The target is an Ig-like domain-containing protein from an unclassified Aquabacterium, possibly a single domain of it.

Target sequence: MSDILFWHNSEVLHVIPPDEDNQAARITFSAAAVERAGMPGFLKPVELVLVQARLTGPVSSCMGSISEGSCRVGSGMVRQLTLPWVSDGAVQLTLQFHNGSTLLIEAASAHCVPGPDTRFIESYAC

Starting minibinder: PSREERRVRRLFRRVLRRQERKIQSYYDVFLSRHGISDESARRRFISLIRDFLDRFYSFYRRIKKKYGGDIDLEEYVDEFREYADRIIDDLR

Predicted starting complex, target first:
Amino acid sequence: MSDILFWHNSEVLHVIPPDEDNQAARITFSAAAVERAGMPGFLKPVELVLVQARLTGPVSSCMGSISEGSCRVGSGMVRQLTLPWVSDGAVQLTLQFHNGSTLLIEAASAHCVPGPDTRFIESYAC
Amino acid sequence: PSREERRVRRLFRRVLRRQERKIQSYYDVFLSRHGISDESARRRFISLIRDFLDRFYSFYRRIKKKYGGDIDLEEYVDEFREYADRIIDDLR
């Protein structure tokens, strides 16, 4: 069974920037908007990891619902993620949040792999 | 109260508690990252809380429409609004 993650209406708890010991940024979703076998819902918890990342924007204010997202991998656009997901190349991710924040992330690669404690919740329960 | 009415009330209460825990988690993260005087961050966070309020109220309206107006859920809506208002007031 595969889940398809959409940027729109996914909820981000926080963005963890890279530091001197860890070159990965992490987007922690409080609820990732997904479709599972045609059923809309949310996955929680789930994390998008961006390797060797450079972030532009008000990172500490990048939280809450995403109003629009675009992701480029190499020369191609990726409009949704089939989970588990691993990028086939360098990533440029742009996220606009309902609170007015805009975040740009440029990374050498990215992946989004649900963990053993990730749960699917139907949309009316979010 | 009917079996279905009790089930709907439990669902609504569960969603309420989940939304409160969600807002608290966001608030804890906000407080860990922002100084007292960051007005722009405060405004953005208040906007986030209001967005969650609007979505919860929409959920409430859908439940009332589906099961008619006889199920009394007003206590829970008032509880959530009061909770959100306290956080907003602390930030102003």

All structures and changes in binding described here are predictions, not measurements.

Q: The binder's Phe30, in helix 1, only grazes target Met63. What does Phe30→Leu do?

A: It is predicted to be tolerated without gain, so the starting design remains the current lead. Leu30 makes no lasting target contact, suggesting that the ring adds little to the interface.

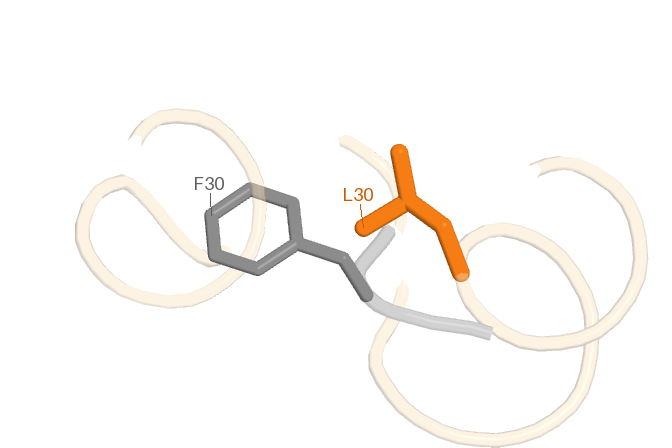
Phe30→Leu, with the old side chain gray and the new one orange; target residues, blue in close-ups, are too distant to appear here. Throughout, dashed lines are the polar contacts of just the one model drawn; some don't hold up in repeat predictions, and the text doesn't count them.

Q: Binder Arg44, in helix 2, rests against target Asn99. How does Arg44→Leu fare?

A: This candidate is predicted to bind better and becomes the current lead. Leu44 still meets Asn99, while several helix 1 contacts shift. A compact nonpolar side chain may settle against this target loop more easily than a flexible, charged one.

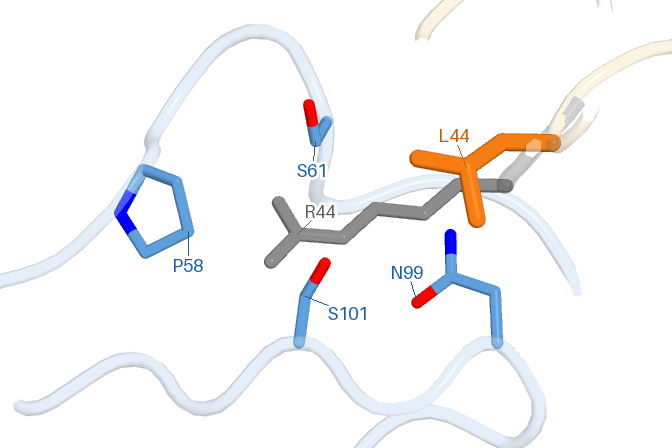
Arg44→Leu with target Pro58, Ser61, Asn99 and Ser101.

Q: What about Val15→Leu + Leu48→Tyr, where the valine touches target Ala125 and the leucine brushes target Gly64?

A: The calculation strongly disfavors the pair and finds no reliable bound arrangement. Tyrosine may be too bulky beside the backbone at Gly64, though either substitution could be responsible.

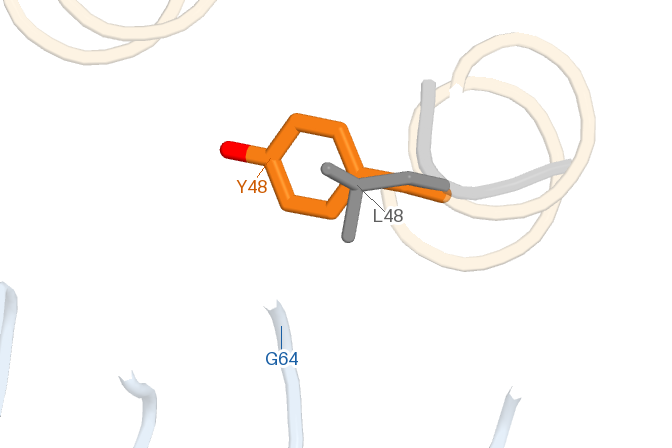
Leu48→Tyr, overlaid on the earlier pose, with target Gly64.

Q: Binder Leu44 and Phe45 lie against target Asn99 and Met63, respectively. What follows from Leu44→Arg + Phe45→Pro?

A: Predicted binding is far worse, with no dependable placement. Proline is the likelier cause, since the starting design accommodates Arg44, whereas Pro45 removes an aromatic contact and probably distorts helix 2.

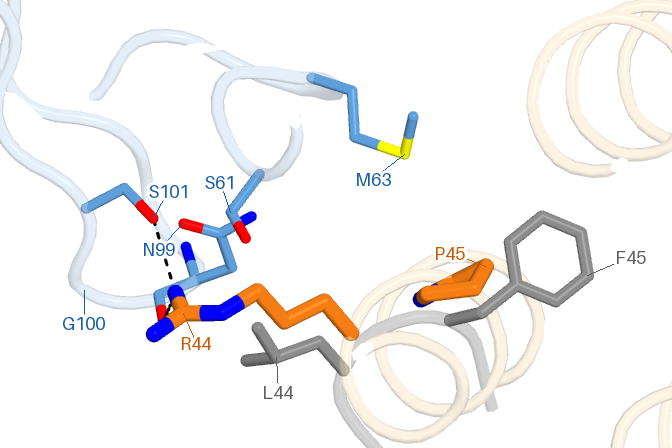
Leu44→Arg + Phe45→Pro with target Ser61, Met63 and Asn99.

Q: Binder Phe59, in helix 2, leans on target Tyr124. Does Phe59→Leu matter?

A: Predicted binding is about the same, and the current lead stays. Leu59 only skims Tyr124, so contact between the two rings seems dispensable.

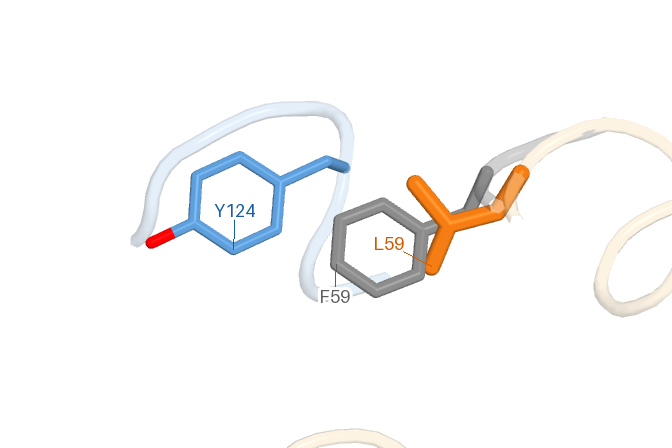
Phe59→Leu with target Tyr124.

Q: Binder Phe52, also in helix 2, scarcely reaches target Glu11. What comes of Phe52→His?

A: The calculation is indifferent, and the substitution is not kept. His52 hydrogen-bonds to Glu11, but binder Tyr26 loses its bond to the backbone of target Val12. These and other shifts may cancel out.

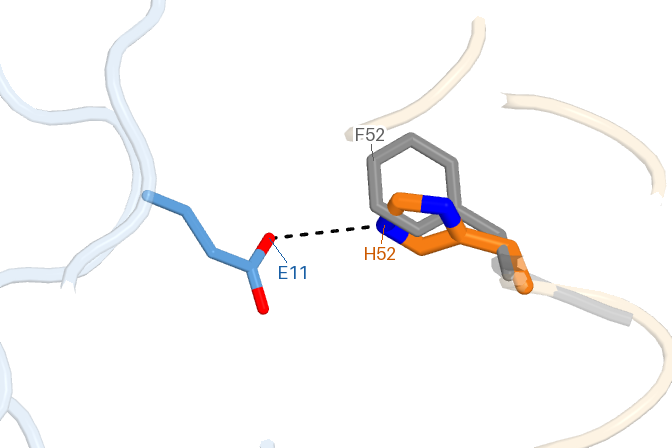
Phe52→His with target Glu11.

Q: How does Leu11→Tyr affect helix 1, where the leucine contacts target Tyr124?

A: It is predicted to be tolerated, leaving the current lead in place. Tyr11 merely brushes target Ser123, which suggests that the leucine's contact is not essential.

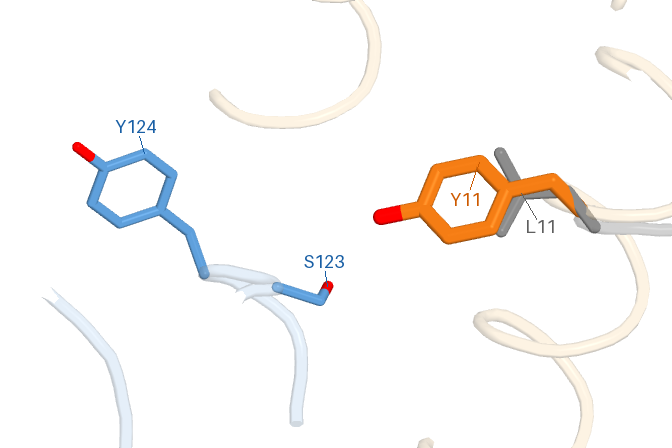
Leu11→Tyr with target Ser123 and Tyr124.

Q: Binder Leu11 touches target Tyr124, while binder Arg33 meets target Ser60 and bonds to the backbone of target Val15. What does Leu11→Arg + Arg33→His do?

A: The pair is favored by the calculation and carried forward. Arg11 hardly reaches target Ser123, but His33 sits against target His14 and Ser60, hydrogen-bonding to His14. The shorter polar ring may fit this spot well, although its effect is not isolated.

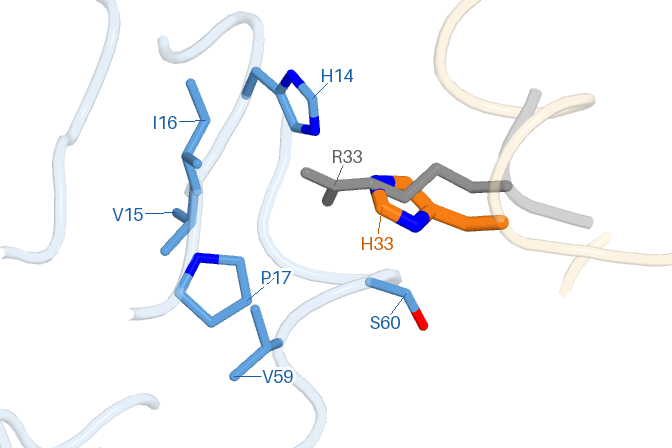
Arg33→His with target His14, Val15 and Ser60.

Q: In the binder, loop residue His34 hydrogen-bonds to target Ser60, while Phe12 and Leu53 have no persistent target partner. What of Phe12→Met + His34→Ser + Leu53→Ala?

A: By the model, this candidate is more likely to bind, and it becomes the current lead. None of the new residues holds a target contact, and binder His33 lets go of target His14. The contacts do not explain the gain.

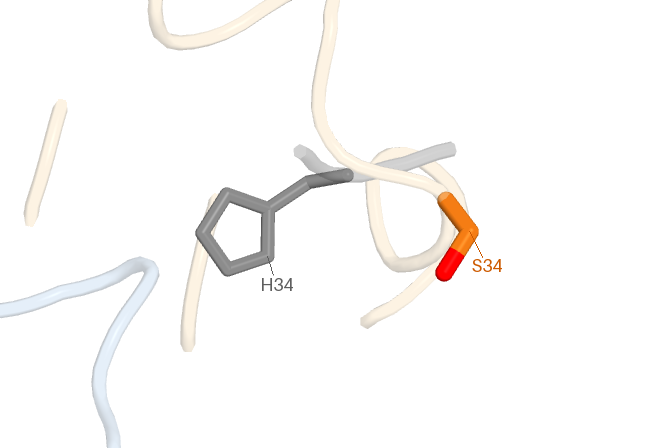
His34→Ser, with the old binder overlaid on the new pose and no target residue near enough to draw.

Q: Binder Arg55, in helix 2, forms a salt bridge with target Glu11 and a hydrogen bond with target Ser65. What happens with Arg55→Met?

A: It is predicted to be severely damaging, and no convincing complex emerges. Methionine offers length but neither charge nor a side-chain hydrogen-bond donor, so arginine's polar tip probably matters.

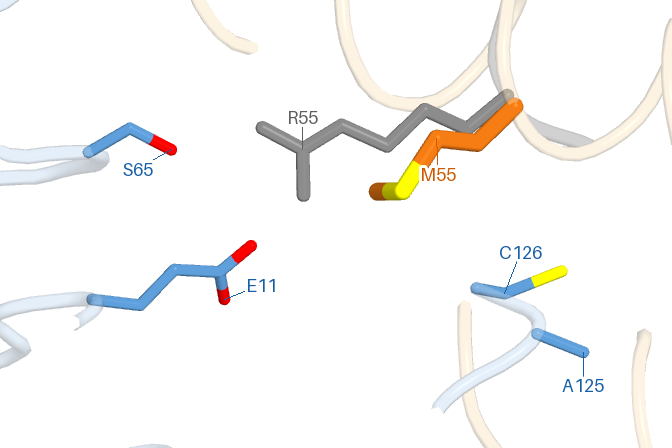
Arg55→Met, overlaid on the earlier pose, with target Glu11 and Ser65.

Q: Binder Ser25 and Arg62 lightly touch target Leu13 and Ala125, respectively. How does Ser25→Arg + Arg62→Phe compare?

A: It is predicted to bind worse than the current lead. Arg25 lies against Leu13, Phe62 has no stable target contact, and binder Leu44 and Ser47 gain contacts. That added packing leaves the decline unexplained.

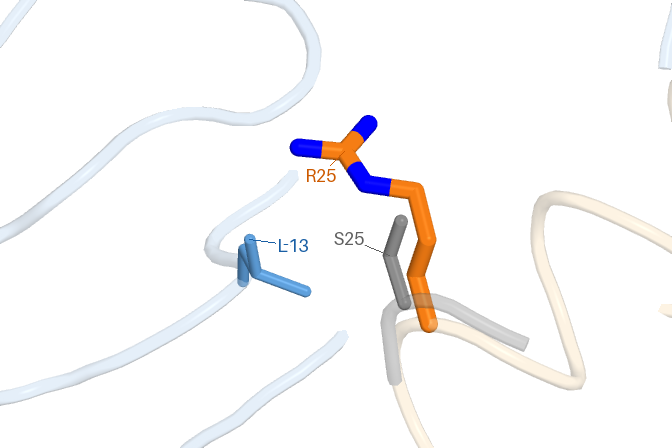
Ser25→Arg with target Leu13.

Q: What does Gln19→Asp + Arg55→Asn + Arg62→Asn do? On the target, the glutamine touches Cys126, the first arginine bonds to Glu11 and Ser65, and the second grazes Ala125.

A: The calculation disfavors it, and the binder sits differently. Asn55 bonds to target Asn22 and the backbone of target Gln23 and Ala24, Asn62 brushes Gln23, and Asp19 has no steady partner. Losing Arg55 may release the original arrangement, but the other substitutions could contribute.

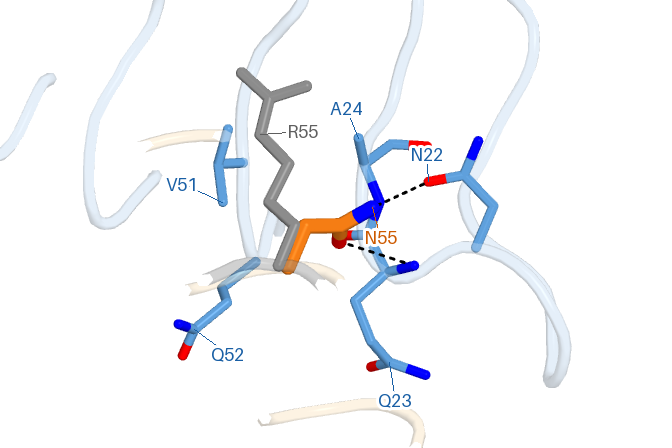
Arg55→Asn, with the old binder overlaid on the new pose, near target Asn22, Gln23 and Ala24.

Q: Binder Val29 nestles among target Leu13, His14 and Met63, Ala41 skims target Ser61, and Phe56 meets target Cys126. What about Val29→Phe + Ala41→Arg + Phe56→Met?

A: The model finds this candidate much less likely to bind and cannot place it reliably. Phenylalanine may overfill the valine's site, though the three effects cannot be separated.

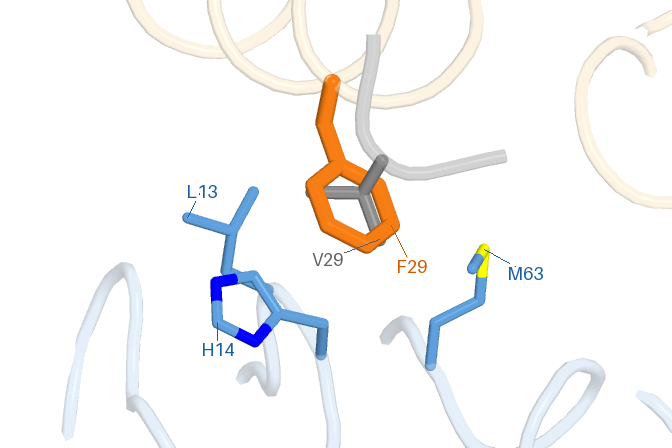
Val29→Phe with target Leu13, His14 and Met63.

Q: With binder Gln19 against target Cys126 and binder Arg55 bonded to target Glu11 and Ser65, how does Gln19→Glu + Arg55→Met fare?

A: It is predicted to bind far worse. The binder moves, putting Met55 against target Ala24 and Val51 and leaving Glu19 without lasting contact. Given its effect alone, Arg55→Met could account for the decline.

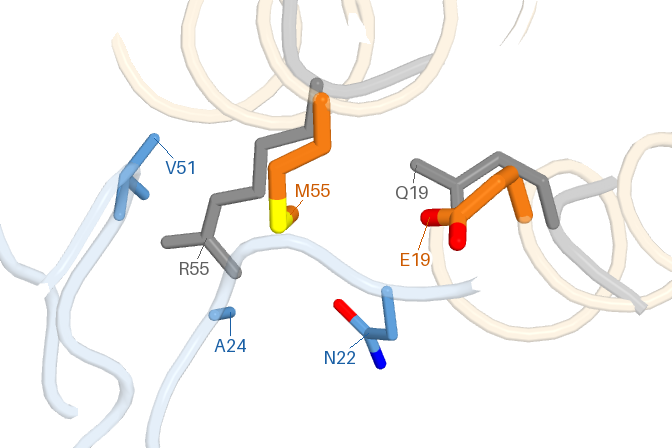
Gln19→Glu + Arg55→Met, with the old binder overlaid on the new pose, near target Asn22, Ala24 and Val51.

Q: Binder Tyr26 contacts target Val12, Leu13, Ser30, Met63 and Gly64, hydrogen-bonding to Ser30 and the Val12 backbone. Binder Phe59 now touches target Ala125 and Cys126. What does Tyr26→Arg + Phe59→Leu do?

A: The pair is heavily disfavored by the calculation, with no trustworthy docking. Leu59 is tolerated in an earlier background, so suspicion falls on Arg26, which probably cannot reproduce tyrosine's combination of ring packing and hydrogen bonding.

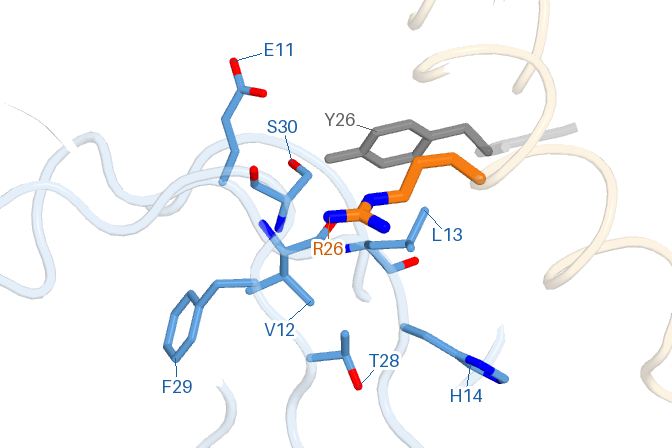
Tyr26→Arg, overlaid on the earlier pose, with target Val12, Leu13 and Ser30.

Q: And Tyr26→Arg + Phe45→Tyr + Arg62→His, where binder Tyr26 holds that same network, Phe45 meets target Met63 and Arg62 grazes target Ala125?

A: This candidate is much less likely to bind, by the model, and its position is unresolved. Losing Tyr26 again is a plausible cause, so little can be concluded about the other substitutions.

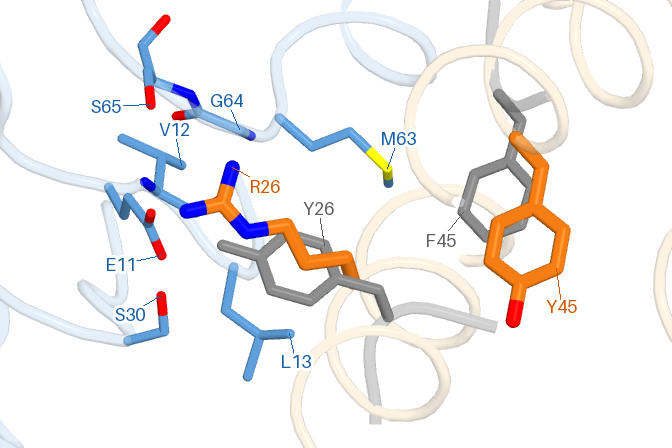
Tyr26→Arg + Phe45→Tyr, overlaid on the earlier pose, with target Val12, Ser30 and Met63.

Q: Binder Lys22, in helix 1, makes a salt bridge to target Glu11 and bonds to the backbone of target Cys126. What is the effect of Lys22→Met?

A: Predicted binding is far worse, with no credible bound arrangement. Methionine is similar in size, which points to lysine's charged amino group as the feature this acidic site needs.

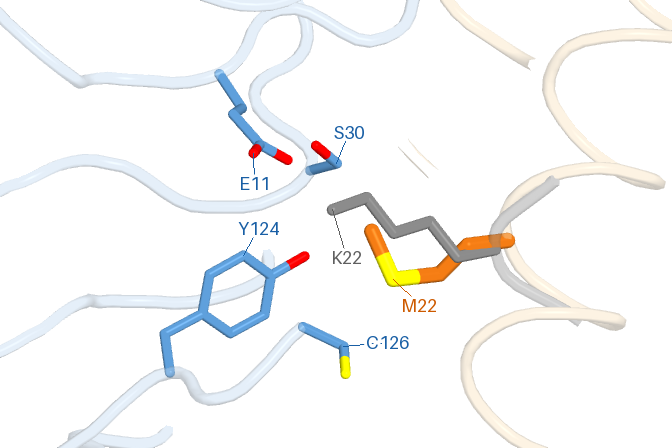
Lys22→Met, overlaid on the earlier pose, with target Glu11 and Cys126.

Q: What comes of Ser47→Ala + Tyr60→Met + Leu91→Val, at binder positions in helices 2 and 3 with no lasting target contact?

A: The combination is predicted to be advantageous and is kept. Of the three, only Ala47 touches the target, at Asn99. Binder Leu44 gains a backbone hydrogen bond to Asn99 and contact with target Ser61, and binder His33 regains its bond to target His14. Alanine may help helix 2 settle against the Asn99 loop, though credit cannot be assigned. Binder Arg55 loses its salt bridge to target Glu11, so its value may lie more broadly in long-reaching polar contacts.

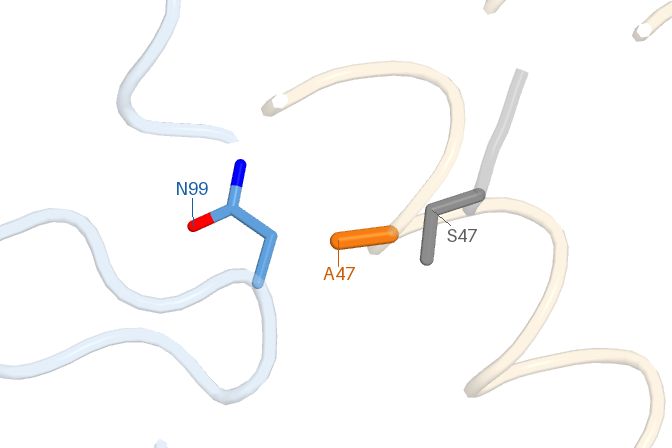
Ser47→Ala with target Asn99.

Q: Binder Val15 touches target Ala125, Leu48 covers target Met63 and Gly64, and Phe52 now lies against target Glu11 and Gly64. How does Val15→Ala + Leu48→Met + Phe52→Ile fare?

A: The calculation strongly disfavors it. Met48 keeps the leucine's partners, but Ala15 and Ile52 lose touch with the target, and binder Tyr26 loses its hold on target Val12 and its packing against target Ser30. The smaller side chains may together loosen the fit around that tyrosine.

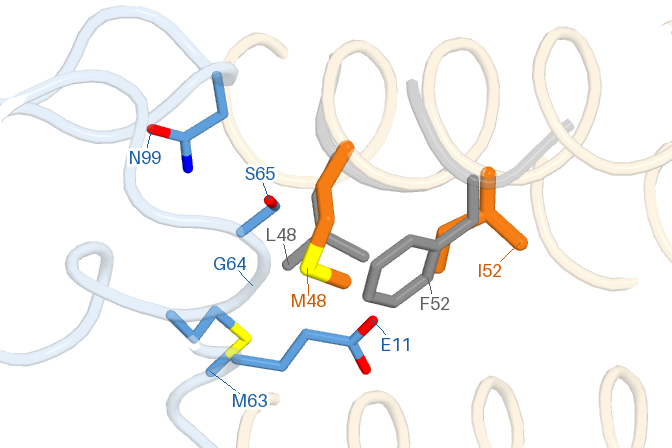
Leu48→Met + Phe52→Ile with target Glu11, Met63 and Gly64.

The best design overall is the candidate that adds Ser47→Ala + Tyr60→Met + Leu91→Val to the substitutions already kept: Arg44→Leu, Leu11→Arg + Arg33→His, and Phe12→Met + His34→Ser + Leu53→Ala. It is predicted to bind far better than the start, with a confidently modelled interface.

Final sequence: PSREERRVRRRMRRVLRRQERKIQSYYDVFLSHSGISDESARRLFIALIRDFADRFYSFMRRIKKKYGGDIDLEEYVDEFREYADRIIDDVR

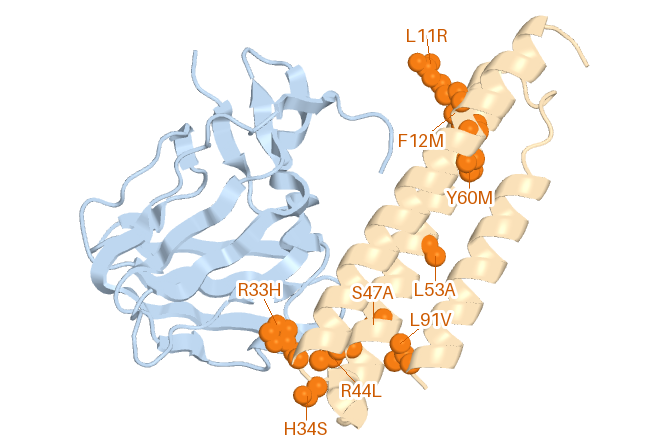
The final complex, with the target pale blue, the binder pale orange and side chains that differ from the start as orange spheres.

On binder helix 1, the predictions favor a positive Lys22 facing target Glu11, and Tyr26 for its ring packing and hydrogen bonds at target Val12 and Ser30. Further along, they favor a compact Val29 against target Leu13, His14 and Met63, and a polar His33 by target His14 and Ser60.

On binder helix 2, they favor nonpolar Leu44 and small Ala47 at target Asn99, with hydrophobic Phe45, Leu48 and Phe52 across the target's Met63 and Gly64 patch. Position 55 suits a long hydrogen-bond donor, arginine, which ends up bonded to target Asn9 and His98. Single substitutions support the preferences at binder positions 22, 44 and 55, while the rest are inferred mainly from contacts and combined changes. Positions 11, 30 and 59 appear more forgiving, and 52 also tolerates histidine.

The predictions argue against methionine at binder position 22 or 55 and, less directly, against arginine at 26, bulky rings at 29 or 48, proline at 45, and shrinking 15 and 52 together.